Interviewer: What is the target, and where does the binder start?

Designer: The target is the mannose-specific IIA component of the PTS system, from Selenomonadales; the sequence may be one domain of it. The binder is a 64-residue minibinder.

Target sequence: MVSIIIGTHGKFSFEIFNSAKTICGEQDNVACIAFEPGESIELLQKKYEEKLKELDTSKGVLFLVDLLNGSPFNVCIKSAAVHDDIEVVTGVNMPMLLDVVMSRENLDLKELVDIARNSGVEGIQTSQKILSDDETEEEL

Starting binder: NIDVIILKQSFKRIARRYKRFIKSGKAKKSKKKVKAYKSVLYNYARRFKSFGVDLVDILKRLLR

In silico complex, binder last:
């Protein structure tokens, strides 16, 4: 299965993963990395390198990071630029993380990138839209 | 149970993705991807079963 690294400012990576596990269950081959206040980029790079050694990366690596151009993003994007089996998706949220962890067993990295992006957006709704659409149900 | 509702929303997103892939006609050229999607949908079924929810009838209709 594709390995996942969740990289965020502060401990959000650990907390979003903890929340996801209450719904999807325990998940193997996932790592959480926090960029703590005052940490150097070099220390953050070492954290990423250590986790990559611990994970099974034979099916590729999907980085889920909080913010485009943040330090968690900047550290891992260098690897994605030179490795076809490494991808980065920004704006990690619960719909994104849930759908990726539930889908990654048998889908490849490129498919998971599309799922991450689309589910992250589709899972965002507004109360005005929800209330105006409450009489329209999707078939499934 | 709120966790079941949230998992159902996740399942519906993936099921819609599968339906679009099947309707595209490209599924006949990528039997490996069809098999991979079926495995994903059965993974949802296993997790739902741990909550006491049985998806067998829903999956039969979806995979028909």
């Amino acid at each position: 299965m594709v390995s996942i690294i969740i990289g965020t400012h502060g401990k959000f990576s650990f907390e979003i993963f903890n929340s996801a596990k209450t719904i999807c269950g325990e998940q193997d081959n996932v790592a959480c990395i926090a960029f703590e206040p005052g940490e150097s980029i070099e220390l953050l790079q070492k954290k990423y390198e250590e986790k990559l050694k611990e994970l099974d990366t034979s099916k590729g690596v999907l980085f889920l990071v909080d913010l485009l151009n943040g330090s968690p993003f900047n550290v891992c994007i260098k690897s994605a630029a030179v490795h076809d089996d490494i991808e980065v998706v920004t704006g990690v949220n619960m719909p994104m993380l849930l759908d990726v962890v539930m889908s990654r067993e048998n889908l490849d990295l490129k498919e998971l990138v599309d799922i991450a992006r689309n589910s992250g957006v589709e899972g965002i709704q507004t109360s005005q839209k929800i209330l105006s659409d409450d009489e329209t149900e999707e078939e499934l | 149970n709120i966790d079941v509702i949230i998992l159902k929303q996740s399942f519906k997103r993936i099921a819609r993705r599968y339906k679009r892939f099947i309707k595209s006609g490209k599924a006949k050229k990528s039997k490996k991807k069809v098999k991979a999607y079926k495995s994903v949908l059965y993974n949802y079924a296993r997790r739902f079963k741990s909550f006491g929810v049985d998806l067998v009838d829903i999956l039969k209709r979806l995979l028909r």

Every structure and every binding effect we discuss is computed, not measured.

Interviewer: What would you expect if Leu7Phe/Arg20Lys/Arg46Gln were applied to the binder and tested against the target?

Designer: Leu7, on the binder's helix 1, packs against the target's Ile23. Arg20, also on helix 1, only grazes Glu122, while Arg46 on helix 3 forms a salt bridge with Glu105. Expect weaker binding, by a plain margin, so the incumbent stays. Phe7 keeps Ile23 and adds Met102, but Lys20 and Gln46 hold nothing steadily. Glutamine has no charge to offer Glu105, which may be part of the cost, though the three edits can't be separated.

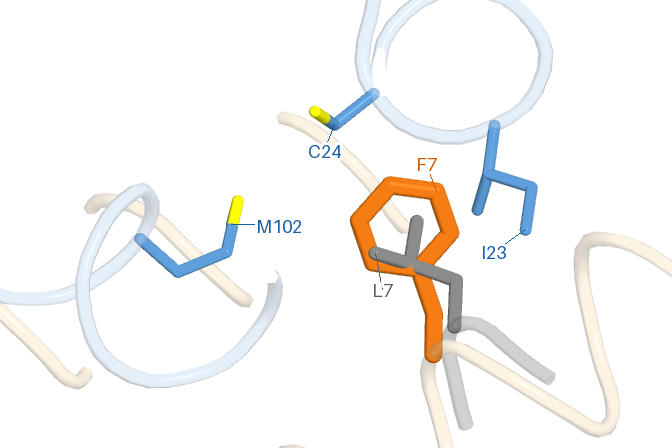
Leu7Phe near the target's Ile23, Cys24 and Met102, with the old side chain in gray, the new one in orange and the target's residues in blue. Dashes in these pictures mark polar contacts in a single prediction; some don't hold up in repeat predictions, and the text doesn't count them.

Interviewer: Is it true that Arg46Phe/Arg47Leu would leave binding to the target unaffected?

Designer: Both residues sit on helix 3. Arg46 pairs with the target's Glu105. Arg47 hydrogen-bonds to the backbone of Ile23 and packs on Cys24 and Met102. No, predicted binding would drop, and steeply. Leu47 still packs on Cys24 and Met102 but cannot make the hydrogen bond, and Phe46 finds no steady partner. The likely reason is that two positive, polar side chains give way to greasy ones that cannot replace their polar contacts.

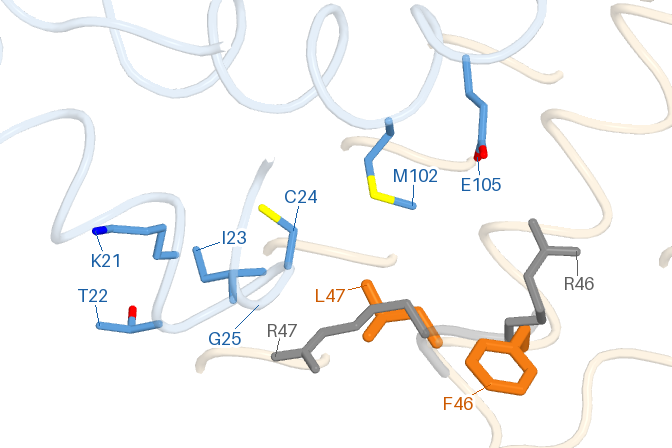
Arg46Phe and Arg47Leu, with Ile23, Cys24, Met102 and Glu105 among the target residues shown.

Interviewer: Is binding lower or higher after Ile6Met/Tyr37Glu?

Designer: Ile6, on helix 1, packs on the target's Ile23. Tyr37, on helix 3, packs on Leu107 and Glu111 and hydrogen-bonds to Glu111. Neither; the prediction is essentially the same, and the incumbent is kept. Met6 still covers Ile23, as one might expect of another greasy side chain. Glu37 is the puzzle: it puts a negative charge close to Glu111, which should hurt, and the contacts don't explain why the variant holds level.

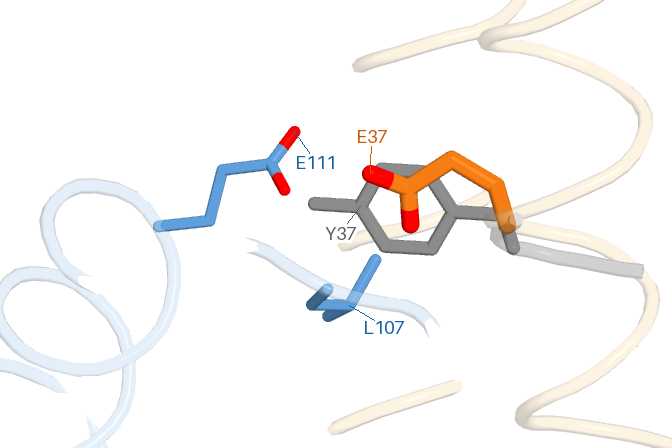
Tyr37Glu beside the target's Leu107 and Glu111.

Interviewer: How would you describe the impact of Asp3Gly/Leu7Phe/Arg13Tyr on binding?

Designer: All three are on helix 1. Asp3 and Leu7 lie against the target's Ile23. Arg13 packs on Pro95 and Ser119 and forms a salt bridge with Asp99. Negative, most likely, and strongly so: the model can no longer place the binder with any confidence, so there are no new contacts to read. Tyrosine cannot supply the positive charge that Asp99 was paired with, which is a plausible cause, but the trio was tried only together.

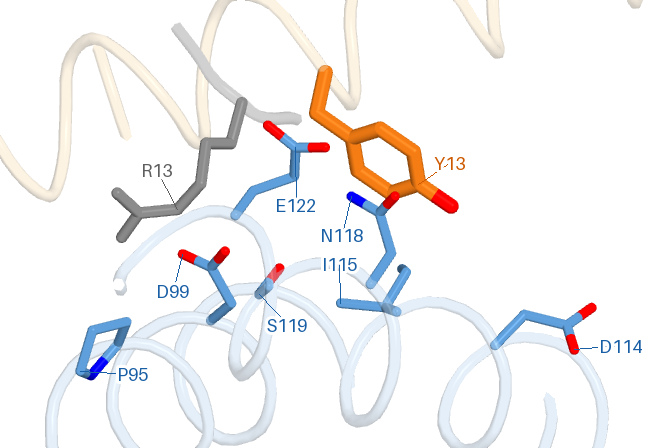
Arg13Tyr, with Pro95, Asp99 and Ser119 among the target residues drawn.

Interviewer: How does Asp3Leu/Ser39Ala change affinity for the target?

Designer: Asp3 packs on Ile23 from helix 1, and Ser39 packs on the target's Asn106 from helix 3. The prediction is that it probably raises affinity, by a clear step. This variant becomes the incumbent, so Leu3 and Ala39 carry forward. Leu3 makes only light contact with Thr22 and Ile23, Ala39 stays on Asn106, and the binder's Val40 now reaches Asn106 too. Perhaps an uncharged, greasy residue is simply more at ease beside Ile23 than an aspartate, but the contacts alone hardly account for the gain.

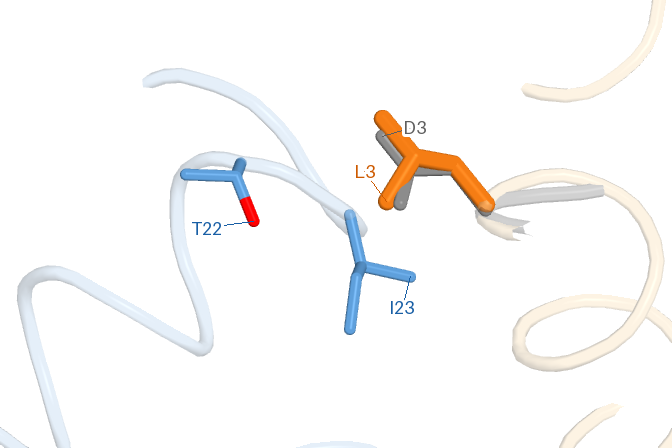
Asp3Leu near the target's Thr22 and Ile23.

Interviewer: Starting from that new incumbent, what would you expect of Ile6Ala/Arg13Lys/Tyr37Arg?

Designer: Ile6 packs on the target's Ile23, Arg13 holds Asp99 and packs on Pro95 and Ser119, and Tyr37 engages Leu107 and Glu111. Expect much weaker binding, according to the model. The whole binder shifts on the target. Ala6 loses its steady contact, Lys13 hydrogen-bonds to the backbone of Glu122 instead of pairing with Asp99, and Arg37 forms a salt bridge with Glu111. Alanine is probably too small to cover Ile23 as isoleucine or methionine does, though the other two edits may matter as much.

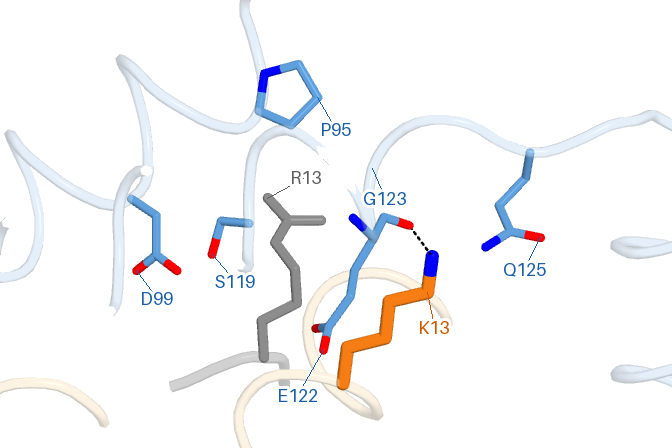
Arg13Lys, with the target's Pro95, Asp99, Ser119 and Glu122 among the residues shown.

Interviewer: Is it true that Leu7Ile/Lys12Gln/Ala39Leu would leave binding unaffected?

Designer: Leu7 sits on Ile23. Lys12, on helix 1, packs on the target's Leu140 and in this incumbent also hydrogen-bonds to the backbone of Glu138. Ala39 rests on Asn106. No, binding would drop, by prediction, though not collapse. Ile7 touches both Ile23 and Met102, Gln12 keeps Leu140 but not the hydrogen bond, and Leu39 still packs on Asn106. One possible factor is the lost positive charge at position 12, near an acidic tail that includes Glu138 and Glu139.

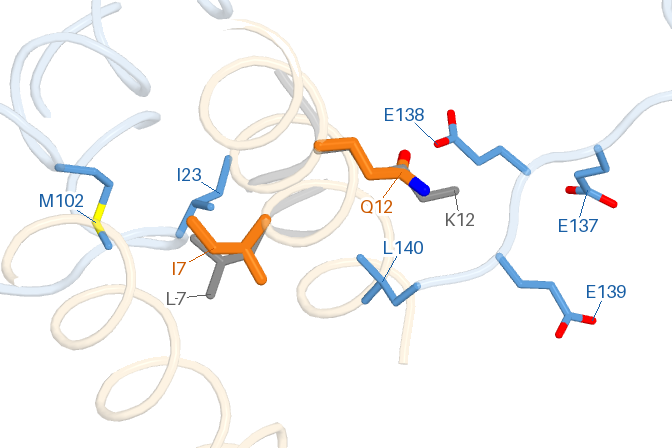
Leu7Ile and Lys12Gln, with the target's Ile23, Met102, Glu138 and Leu140 among those drawn.

Interviewer: Is binding lower or higher after Leu3Glu/Ile14Gln/Tyr44Leu?

Designer: Leu3 lightly touches Thr22 and Ile23. Ile14, on helix 1, packs on the target's Asp99 and Ile115. Tyr44, on helix 3, packs on Met102. Lower, and by a lot, in the prediction. Glu3 and Leu44 keep roughly the contacts they inherit, while Gln14 trades its packing for a hydrogen bond to Ser103. The binder's Arg17 also loses its hold on Glu111 and Asp114. A polar side chain is likely a poor substitute for isoleucine against Ile115, but no single edit can be blamed.

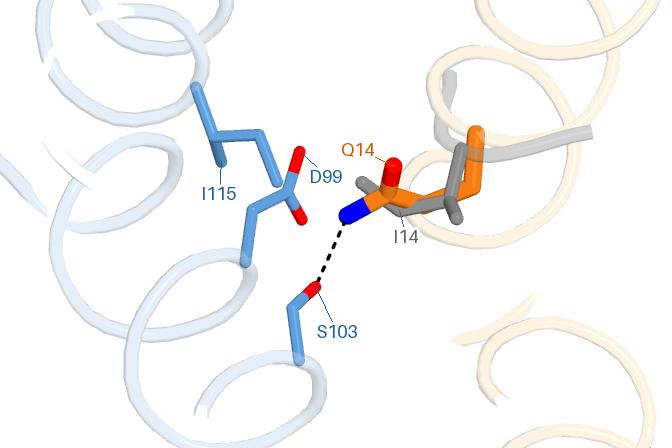
Ile14Gln among the target's Asp99, Ser103 and Ile115.

Interviewer: How would you describe the impact of Ala36Gly/Val40Thr/Leu55Met?

Designer: Ala36, on helix 3, packs on the target's Asn106. Val40, on the same helix, packs on Ser103, Asn106 and Leu107. Leu55 lies in a loop and touches nothing steadily. Positive, most likely, and clearly so; the variant is the new incumbent, and Gly36, Thr40 and Met55 carry forward. Oddly, contacts shrink: Gly36 only brushes Asn106 and Leu107, and Thr40 keeps Ser103 alone. The binder's Lys33 does add packing on Glu111. The contacts don't really explain the improvement.

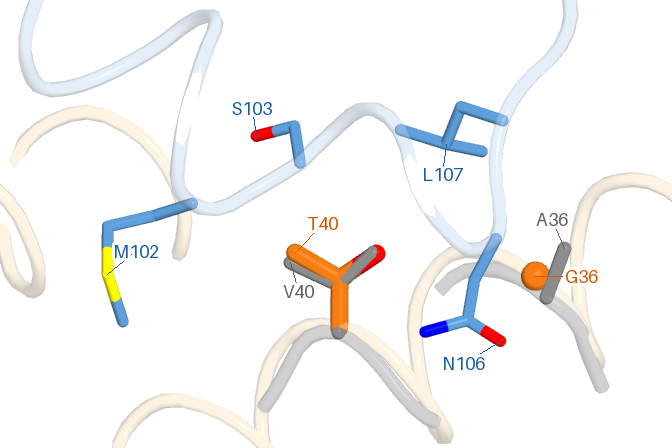
Ala36Gly and Val40Thr near the target's Met102, Ser103, Asn106 and Leu107.

Interviewer: With those in place, how does Lys12Phe/Arg17Gln/Lys33Val change affinity?

Designer: Lys12 packs on Leu140. Arg17, on helix 1, forms a salt bridge with Glu111 and packs on Asp114 and Ile115. Lys33, on helix 3, also pairs with Glu111. It probably lowers affinity, the model says, by a plain margin. Phe12 stays on Leu140, Gln17 moves to Asn118 and Ser119, and Val33 packs on Glu111 without a charge. The likely trouble is that Glu111 loses two positive partners at once.

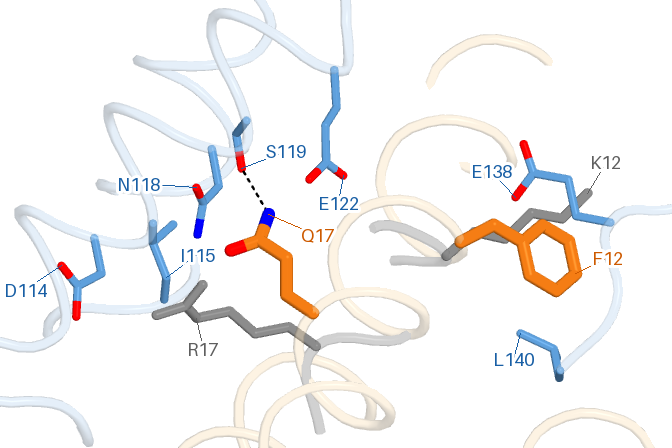
Lys12Phe and Arg17Gln, with Asp114, Ile115, Ser119 and Leu140 among the target residues shown.

Interviewer: What would you expect from Lys12Phe/Ile14Val/Tyr37Phe?

Designer: Lys12 is on Leu140, Ile14 on Asp99 and Ile115, and Tyr37 on Leu107 and Glu111 with a hydrogen bond to Glu111. Expect weaker binding, likely, and the incumbent remains. Phe12 holds Leu140, Val14 keeps Asp99 but drops Ile115, and Phe37 packs as before without the hydrogen bond. Valine is shorter than isoleucine, which may be why Ile115 is left uncovered; how much each edit costs is unclear.

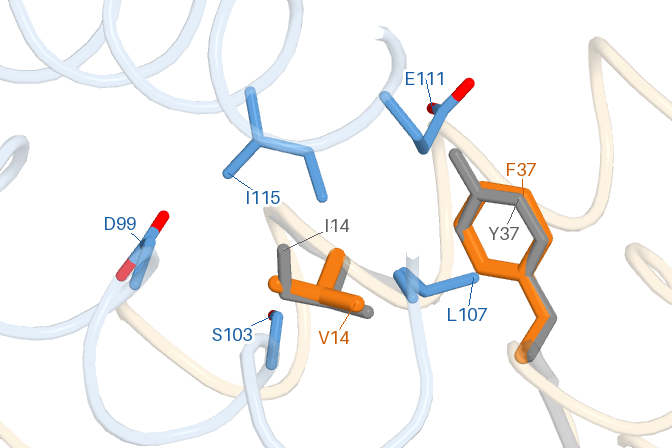
Ile14Val and Tyr37Phe, with the target's Asp99, Leu107, Glu111 and Ile115 among those drawn.

Interviewer: Is it true that Lys32Arg/Lys38Arg would leave binding unaffected?

Designer: Both lysines are on helix 3, and neither has a steady contact with the target. Yes, essentially unaffected, by prediction, so nothing is carried forward. Arg32 just grazes the target's Asp108, and Arg38 touches nothing. Swapping one positive side chain for another at the margin of the interface plausibly changes little.

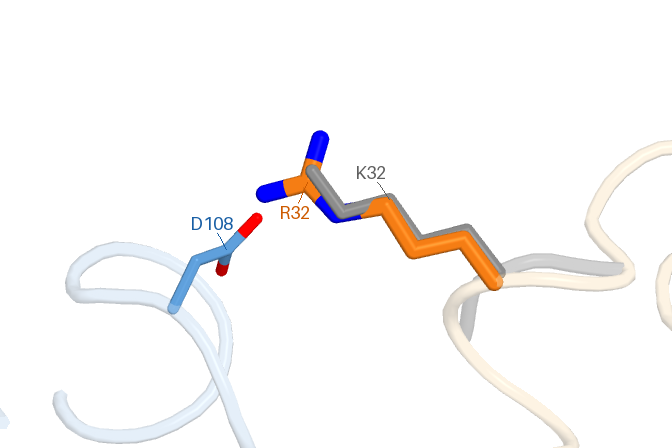
Lys32Arg near the target's Asp108.

Interviewer: Is binding lower or higher after Gly36Phe/Arg47Phe?

Designer: Gly36 lightly touches Asn106 and Leu107. Arg47 hydrogen-bonds to the backbone of Ile23 and packs on Cys24 and Met102. Lower, by a large predicted margin: the model finds no dependable placement for this variant, so its contacts can't be described. Phenylalanine is bulky where glycine left room, and it lacks arginine's polar group at position 47. Either could be responsible.

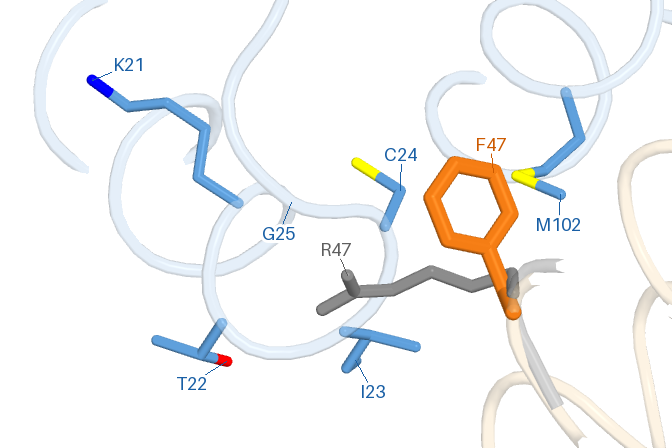
Arg47Phe laid onto the earlier design's pose, with the target's Ile23, Cys24 and Met102 among the residues shown.

Interviewer: How would you describe the impact of Leu7Ile/Phe11Tyr?

Designer: Leu7 packs on the target's Ile23, and Phe11, also on helix 1, packs on Leu140. Negative, most likely, to a plain degree. Yet Ile7 covers Ile23 and reaches Met102, and Tyr11 stays on Leu140. The contacts look at least as good on paper, so they don't explain the loss.

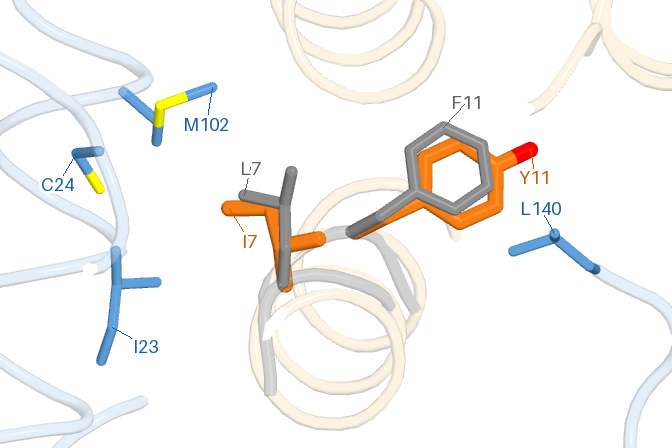
Leu7Ile and Phe11Tyr, with the target's Ile23, Met102 and Leu140 among those drawn.

Interviewer: How does Arg17Gln/Lys32Arg/Lys33Val change affinity?

Designer: Arg17 and Lys33 both pair with Glu111, and Arg17 packs on Asp114 and Ile115 as well. Lys32 has no steady contact. It probably lowers affinity, and the predicted drop is large. Gln17 turns to Asn118 and Ser119, and Val33 only packs on Glu111. Arg32 does form salt bridges with Asp108 and Glu111, but one new charge seems not to make up for the two removed.

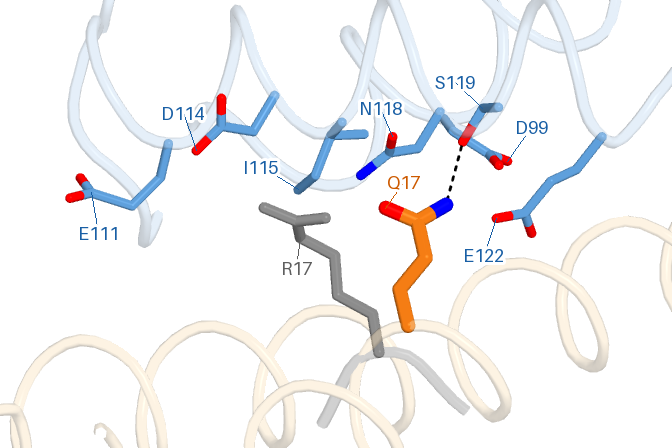
Arg17Gln, with the target's Glu111, Asp114, Ile115 and Ser119 among the residues shown.

Interviewer: And what would you expect of Ala15Lys/Ala39Val?

Designer: Ala15, on helix 1, barely meets Leu140, and Ala39 packs on Asn106. Expect roughly unchanged binding, on the model's account, so the incumbent keeps both alanines. Lys15 finds no steady partner, while Val39 packs on Glu105 and Asn106. A little more greasy surface beside polar residues probably buys little.

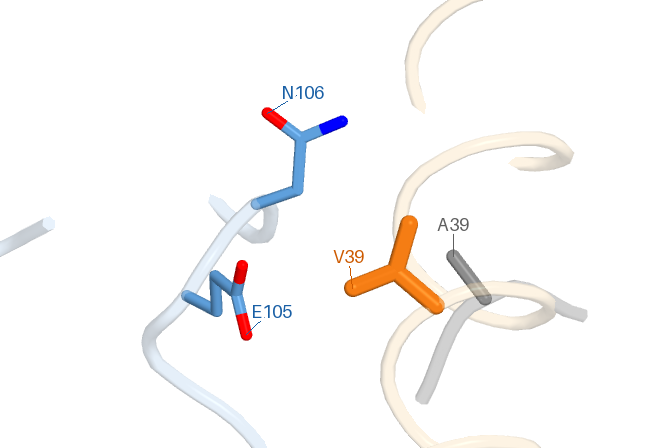
Ala39Val beside the target's Glu105 and Asn106.

Interviewer: So which design finishes best?

Designer: The one carrying Asp3Leu/Ser39Ala/Ala36Gly/Val40Thr/Leu55Met, predicted to bind far better than the start.

Final binder: NILVIILKQSFKRIARRYKRFIKSGKAKKSKKKVKGYKATLYNYARRFKSFGVDMVDILKRLLR

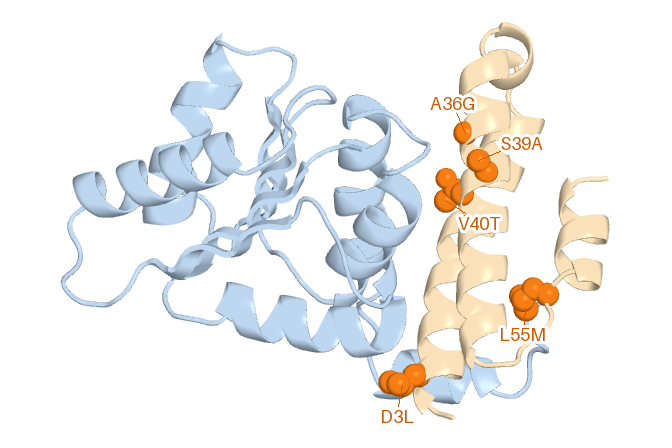
The whole final complex, with the target in pale blue, the binder in pale orange and the side chains that differ from the start as orange spheres.

Interviewer: What does this target want from a binder?

Designer: The predictions favor three things. First, greasy side chains on helix 1: leucine at 3 and 7 and isoleucine or methionine at 6 for the target's Ile23, isoleucine at 14 for Ile115, and phenylalanine at 11 for Leu140. Every replacement tried at 7 and 14 sits in a losing variant, always with company.

Second, positive charge facing the target's acids: Arg13 for Asp99, and Arg17 with Lys33 for Glu111. Arg47 matters for its hydrogen bond to Ile23's backbone as well as its packing; both greasy replacements come with steep predicted losses. Lys12 also looks worth keeping.

Third, small residues on helix 3 where it passes Ser103 and Asn106: glycine at 36, alanine at 39, threonine at 40. Valine at 39 is tolerated.

Avoid phenylalanine at 36 or 47, and avoid stripping charge from 17 and 33 together. Position 37 is less settled: glutamate was tolerated alongside Ile6Met, while phenylalanine and arginine appeared only in losing combinations. Since most edits traveled in groups, treat these as leanings, not rules.